The target was microsomal glutathione S-transferase 1.

Target sequence: MADLAQLMENEVLMAFASYTTIVLSKMMFMSTATAFYRLTRKVFANPEDCASFGKGENAKKYLRVDDRVERVRRAHLNDLENIVPFLGIGLLYSLSGPDLSTAVLHFRLFVGARIYHTISYLLPLPQPNRALAFFVGYGVTLSMAYRLLKTRLYL

Starting minibinder sequence: DEIEMLKAAIKALESLLKQTEDKYNDPNSSEDDKTSYGFAIILVKPTIAILEIELEKAIERKIKAEQ

A model of the two together, with the target as the first chain:
């Protein structure tokens, strides 16, 4: 069992923890933004949510699709698709003994790209801003995966 | 260069922040658009602050490496 003090001396792991905290906090913000839009625009996905605003058929008018809510939801889904692999691959990469400068560059690029991706979705910014942000983050995760398999694959 | 990359990122985000704040305060912006600008501002400001901390650390490391 690894000593906590030894883990905290791993600078790469501590950098990963910092950047993970930032990007996960940003992902949690997506839930907050979705809830805010649904409540203020009275747009709900489930019939039981509409009950507060009417009964029966009158409540059903609030069961609808709204472009701004769906934009935030699409951005949030894209976060899940990209941040979950980063968490797994990034943690294993952090433990594989990479050079600190290289590792921090990977984490910074990923987290920066995901934040910019969200900004590009919300404003919105014109393309290719959103696409470039996606590919930078995706490519960084693949780079870590490649480095991990090249040097640490047990075969 | 890490320091120059951080400076460039901060400058770009400060420009984006200014543009977004101008749109947020524009009386012609709809309430829905103002909400979107507000969320973007909430994301950009902390990002600038974090990058400024990272820049300070990068400068310190360079100074120590040159001693």
């Amino acid at each position: 069992m690894a000593d906590l003090a030894q883990l905290m001396e791993n600078e790469v792991l501590m950098a990963f923890a910092s950047y993970t905290t930032i990007v996960l906090s940003k992902m949690m913000f997506m839930s907050t933004a979705t809830a805010f839009y649904r409540l203020t625009r009275k747009v709900f996905a489930n019939p039981e949510d509409c009950a507060s605003f009417g009964k029966g058929e009158n409540a059903k008018k609030y069961l609808r699709v709204d472009d701004r809510v769906e934009r935030v939801r699409r951005a949030h889904l894209n976060d899940l698709e990209n941040i979950v692999p980063f968490l797994g691959i990034g943690l294993l990469y952090s433990l594989s003994g990479p050079d600190l400068s290289t590792a921090v560059l990977h984490f910074r690029l990923f987290v920066g790209a995901r934040i910019y991706h969200t900004i590009s979705y919300l404003l919105p910014l014109p393309q290719p801003n959103r696409a470039l942000a996606f590919f930078v983050g995706y490519g960084v995760t693949l780079s870590m995966a490649y480095r991990l398999l090249k040097t640490r694959l047990y075969l | 260069d890490e320091i120059e990359m951080l400076k460039a990122a901060i400058k770009a985000l400060e420009s984006l922040l200014k543009q977004t704040e101008d749109k947020y305060n524009d009386p012609n912006s709809s309430e829905d658009d103002k909400t979107s600008y507000g969320f973007a501002i909430i994301l950009v400001k902390p990002t600038i602050a974090i990058l400024e901390i990272e820049l300070e650390k990068a400068i310190e490391r360079k100074i120590k490496a040159e001693q």

Every structure and effect described here was predicted, and none came from a binding measurement.

## Design 1: positions 32, 43 and 54

The first design changed D to A at position 32, L to M at 43 and E to Y at 54, and was predicted to be strongly deleterious. In the starting binder's second helix, D32 and E54 formed salt bridges with target R41 and R108, while L43 lay against target K26, F29, T118 and I119. The variant had no reliable placement, and no single substitution could be blamed.

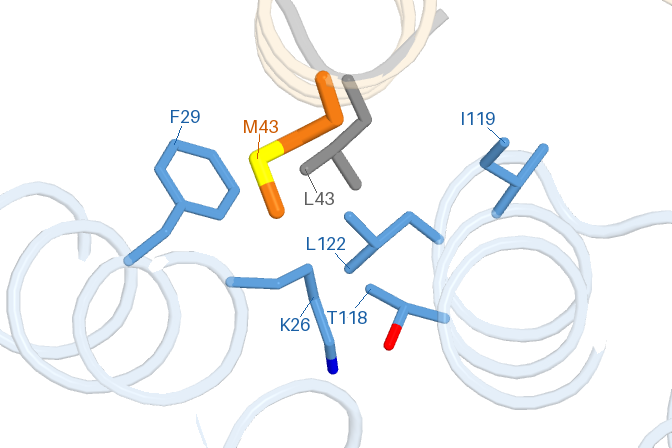
L to M at position 43, overlaid on the parent's pose near target K26, F29 and I119, with the old side chain gray, the new one orange and target residues blue. These views use one predicted model apiece and draw its polar contacts as dashes; only those that persist from model to model count as bonds in the text.

## Design 2: positions 7, 36 and 40

K to R at position 7, S to D at 36 and A to G at 40 were together expected to help, and this became the parent. Binder D36 kept serine's hydrogen bond to target Y37 and turned the one to target R68 into a salt bridge. Binder D32 also paired with that arginine. On the binder, R7 made no lasting contact, G40 only grazed target L123, and Y37 lost touch with it. The charge pairing may have outweighed the lost packing, though no substitution was isolated.

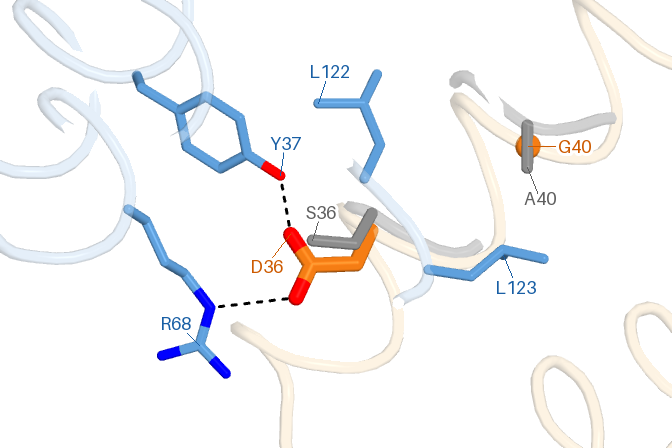
S to D at position 36 and A to G at 40, with target Y37, R68, L122 and L123.

## Design 3: position 39

F to Y at position 39 was predicted to impair binding severely. The binder's phenylalanine had nestled among target F29, A33, F36 and Y37, and tyrosine left the complex uncertain. Its hydroxyl was probably hard to accommodate in that largely nonpolar patch.

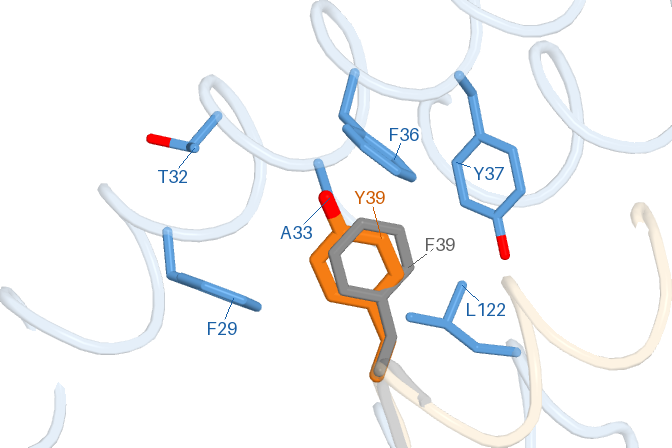
F to Y at position 39, among target F29, A33, F36 and Y37.

## Design 4: position 39

F to L at position 39 was expected to hurt. Leucine still reached target F29 and Y37 but lost A33 and F36, suggesting that a smaller hydrophobic group could not cover the surface as the ring had.

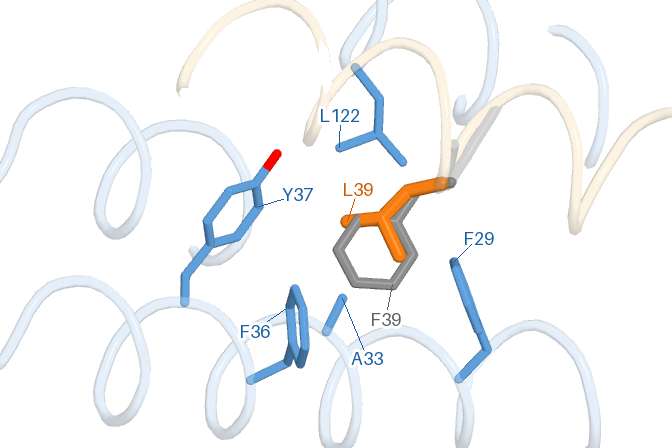
F to L at position 39, beside target F29, A33, F36 and Y37.

## Design 5: position 36

D to L at position 36 was predicted to be beneficial and was carried forward. Aspartate's hydrogen bond and salt bridge gave way to packing against target Y37, R68 and L122. Binder Y37 regained target L123, and binder D32 settled against target Y37, though near the like charge of target D66. Nonpolar bulk apparently suited this spot, perhaps because binder D32 and D33 already balanced the arginine's charge.

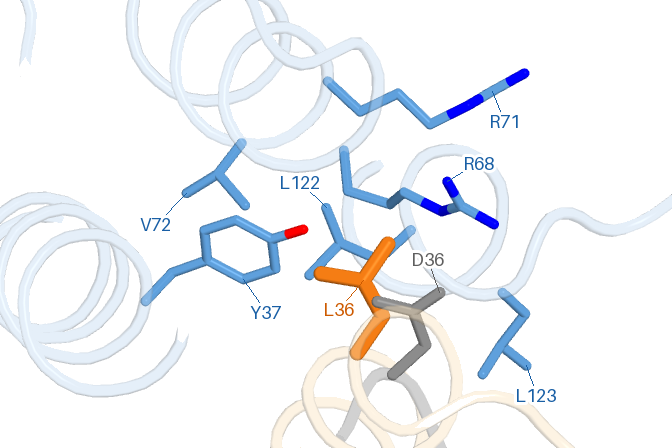
D to L at position 36, with target Y37, R68 and L122.

## Design 6: position 43

Next came L to F at position 43, which was expected to hurt badly. Leucine had fitted between target K26, F29, T118 and I119, whereas the variant could not be placed reliably. The rigid ring may have been too large for that space.

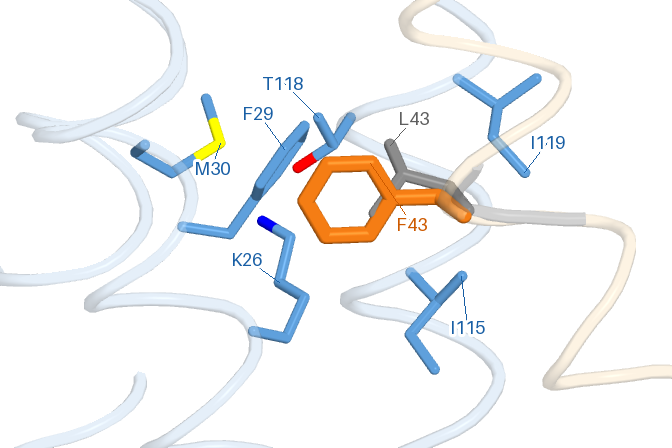
L to F at position 43, overlaid on the parent's pose near target K26, F29, T118 and I119.

## Design 7: positions 2, 6 and 39

Combining E to F at position 2, L to I at 6 and F to H at 39 was predicted to be strongly deleterious. From the binder's first helix, E2 had paired with target R108 while L6 leaned on it. Binder F39 had filled its aromatic patch, by now also reaching target V72 and L122. No dependable complex emerged, with both the lost charge and the more polar ring plausible causes.

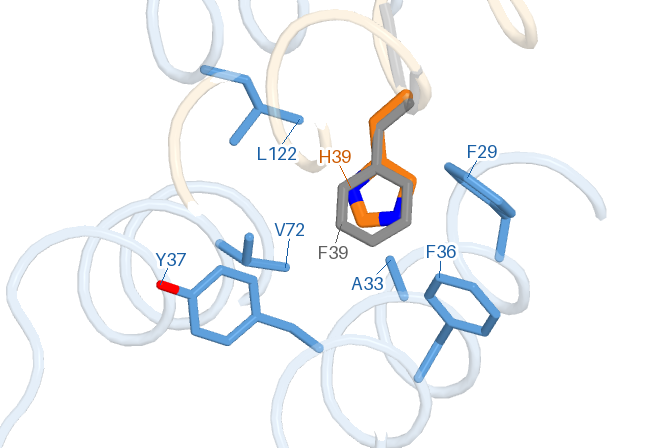
F to H at position 39, overlaid on the parent's pose among target F29, F36 and Y37.

## Design 8: position 50

I to K at position 50 was predicted to impair binding greatly. Isoleucine had rested on target I22, and with lysine the binder's placement became uncertain. A charge was probably a poor replacement for that hydrophobic contact.

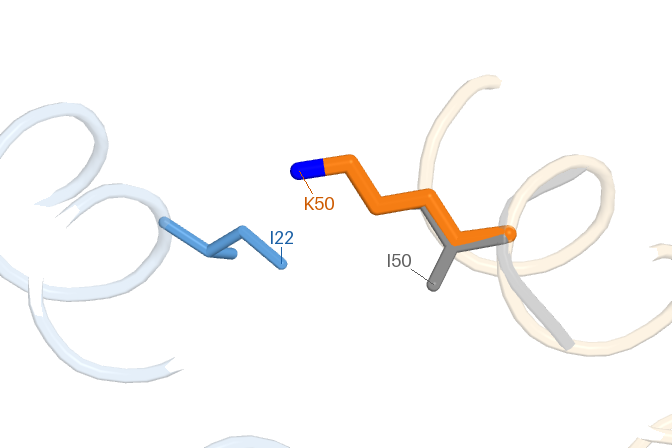
I to K at position 50, overlaid on the parent's pose beside target I22.

## Design 9: positions 33, 43 and 44

This design joined D to E at position 33, L to E at 43 and V to W at 44, and was expected to hurt severely. Binder D33 had formed a salt bridge with target R68, and binder L43 and V44 had both touched target I119. No clear binding mode remained. Burying a charge or adding bulk could explain this, but the effects were inseparable.

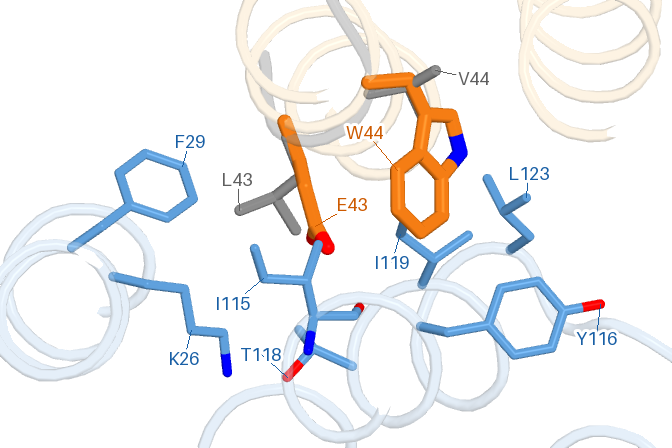
L to E at position 43 and V to W at 44, overlaid on the parent's pose near target F29, T118 and I119.

## Design 10: position 36

L to G at position 36 was predicted to be highly deleterious. Glycine removed the side chain that had met target Y37, R68 and L122, leaving no trustworthy pose. Its flexibility may also have loosened the binder's helix.

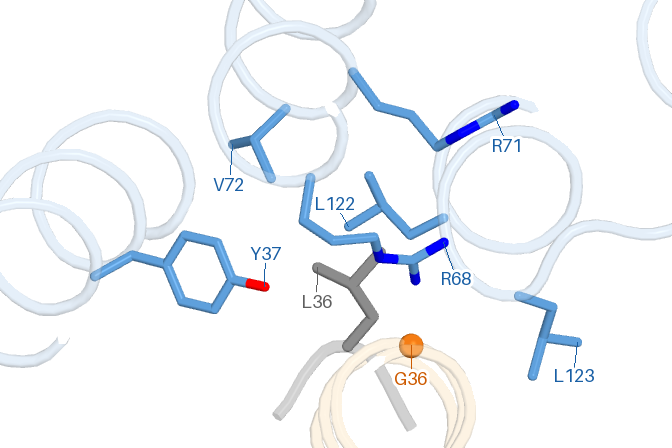
L to G at position 36, with target Y37, R68 and L122.

## Design 11: position 36

L to N at position 36 was predicted to impair binding. Asparagine hydrogen-bonded to target Y37 and the backbone of target L122, and touched target L122 and L123. However, leucine's packing against target Y37 and R68 disappeared, and binder Y37 left target L123. The new hydrogen bonds apparently did not repay those losses.

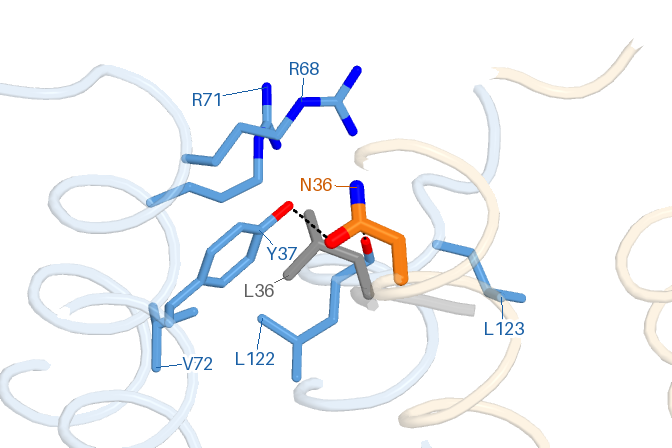
L to N at position 36, with target Y37, R68, L122 and L123.

## Design 12: positions 16, 32 and 50

L to F at position 16, D to P at 32 and I to R at 50 were jointly expected to hurt greatly. Binder L16 had touched target I119 and L125, binder D32 had paired with target R41 and R68, and binder I50 had met target I22. The variant had no convincing pose, possibly through lost salt bridges, a distorted helix or disturbed packing.

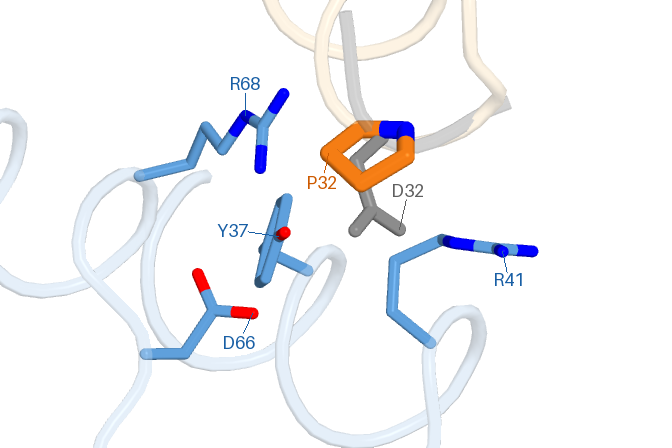
D to P at position 32, overlaid on the parent's pose near target Y37, R41, D66 and R68.

## Design 13: positions 9, 32 and 43

A to V at position 9, D to E at 32 and L to I at 43 were predicted to be strongly deleterious. Binder A9 had no persistent target contact. The other substitutions preserved the charge facing target R41 and R68 and the hydrophobicity facing target F29 and I119, yet the pose became unreliable. Shape probably mattered, though at which position remained unclear.

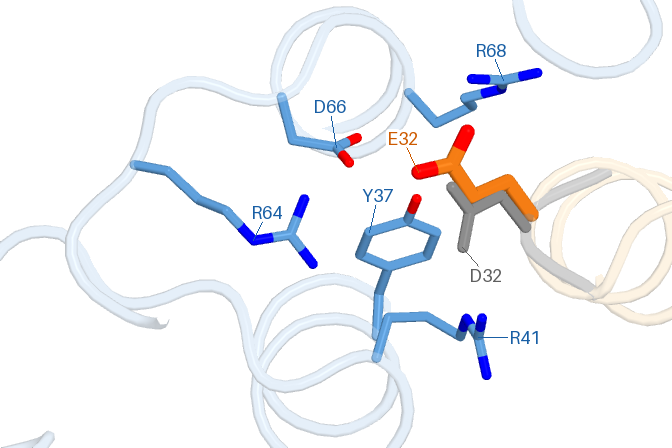
D to E at position 32, overlaid on the parent's pose near target R41, D66 and R68.

## Design 14: position 31

E to V at position 31 was expected to hurt badly. Glutamate had lain against target R41, and the variant found no settled placement. Valine's lack of charge and weaker helix preference might have contributed, but that contact hardly explained so large an effect.

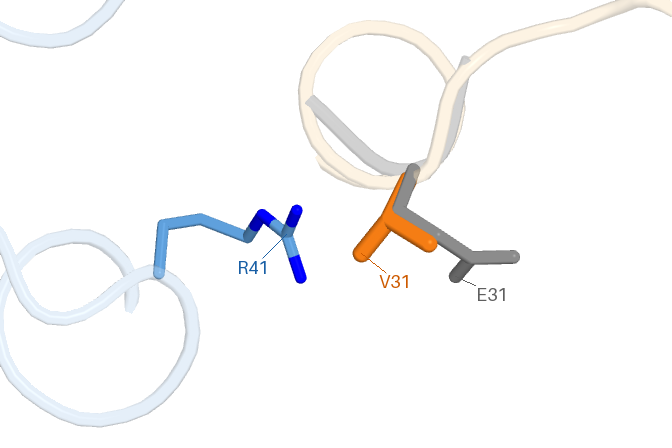
E to V at position 31, overlaid on the parent's pose beside target R41.

## Design 15: position 35

Changing T to I at position 35 was predicted to impair binding sharply. Threonine had sat against target F36 and Y37, and isoleucine left the arrangement in doubt. There may have been too little room for the larger side chain.

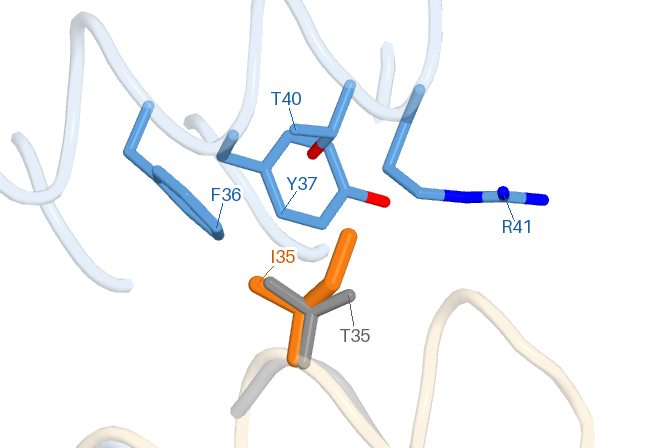
T to I at position 35, overlaid on the parent's pose near target F36 and Y37.

## Design 16: positions 2, 33 and 37

Together, E to D at position 2, D to A at 33 and Y to E at 37 were predicted to be highly deleterious. Binder E2 and D33 had formed salt bridges with target R108 and R68, respectively, and binder Y37 had covered target L123. With no reliable complex to inspect, any of them could have been responsible.

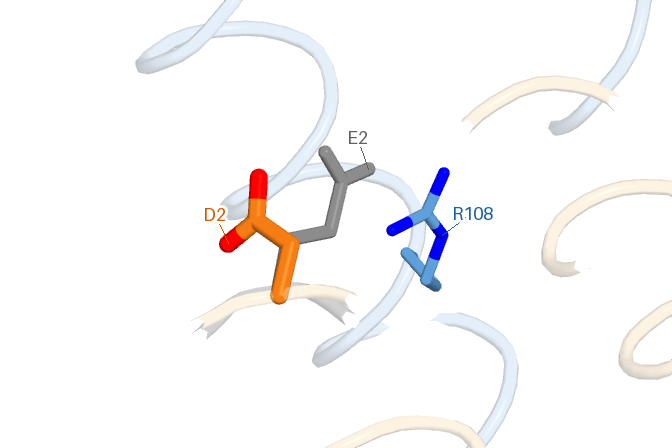
E to D at position 2, overlaid on the parent's pose beside target R108.

## Design 17: position 2

On its own, E to D at position 2 was expected to hurt severely. The charge remained, but the binder could no longer be placed with confidence. Aspartate was perhaps too short to maintain glutamate's salt bridge with target R108.

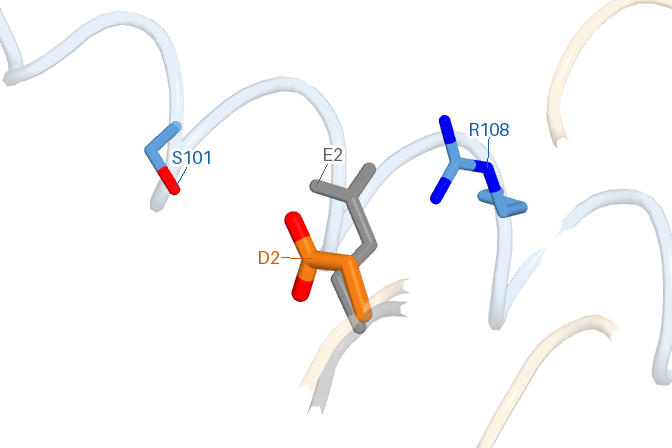
E to D at position 2, overlaid on the parent's pose near target S101 and R108.

## Design 18: position 37

Y to F at binder position 37 was predicted to be strongly deleterious. Tyrosine had rested against target L123, and removing its hydroxyl left no dependable pose. Since the ring remained, the contacts did not explain this result.

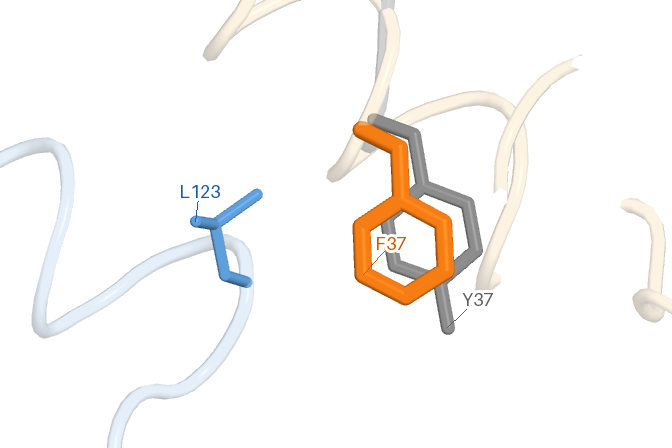
Y to F at binder position 37, overlaid on the parent's pose beside target L123.

## Design 19: position 40

G to A at position 40 was predicted to improve binding and was kept. Glycine had made no stable contact, whereas the restored alanine met target L123. Binder L16 also reached that leucine, although binder L43 lost target K26 and binder R61 approached the like charge of target R108. The methyl group probably filled a small gap and steadied the helix.

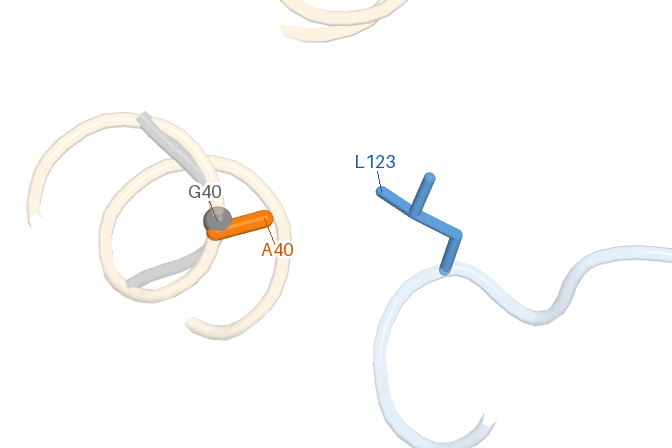
G to A at position 40, beside target L123.

## What the predictions favored

Design 19 was the best overall and was predicted to improve binding greatly over the start. It retained only K to R at position 7, which was never tested alone, and S to L at 36.

Final sequence: DEIEMLRAAIKALESLLKQTEDKYNDPNSSEDDKTLYGFAIILVKPTIAILEIELEKAIERKIKAEQ

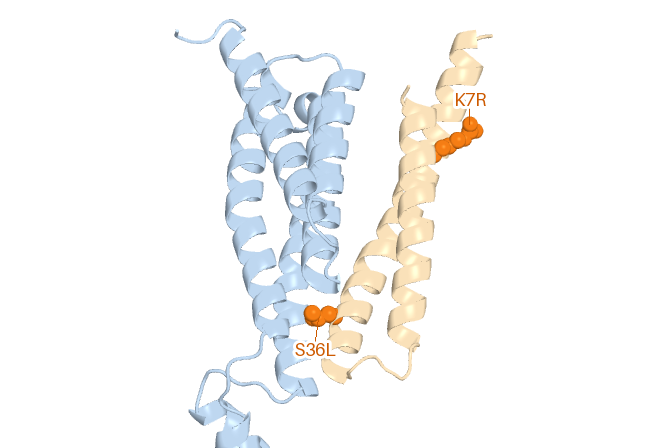
The final complex, with the target pale blue, the binder pale orange and side chains that differed from the start as orange spheres.

The predictions favored a closely fitted hydrophobic face on the binder's second helix. That meant leucine at 36 against target Y37, R68 and L122, phenylalanine at 39 among the target's aromatic rings, and alanine at 40 against target L123. They also favored keeping binder T35, Y37, L43 and I50, where each single substitution tried was expected to hurt badly.

Around that face, the favored binder offered acidic side chains to target arginines: E31 beside R41, D32 to R41 and R68, D33 to R68, and E2 and E54 to R108. Of these, only E2 and E31 were tested individually. The predictions argued against glycine at binder positions 36 or 40, a smaller or more polar side chain at 39, extra bulk at 35 or 43, and positive charge at 50. Even conservative changes, such as shortening binder E2 or removing the hydroxyl of binder Y37, were strongly disfavored.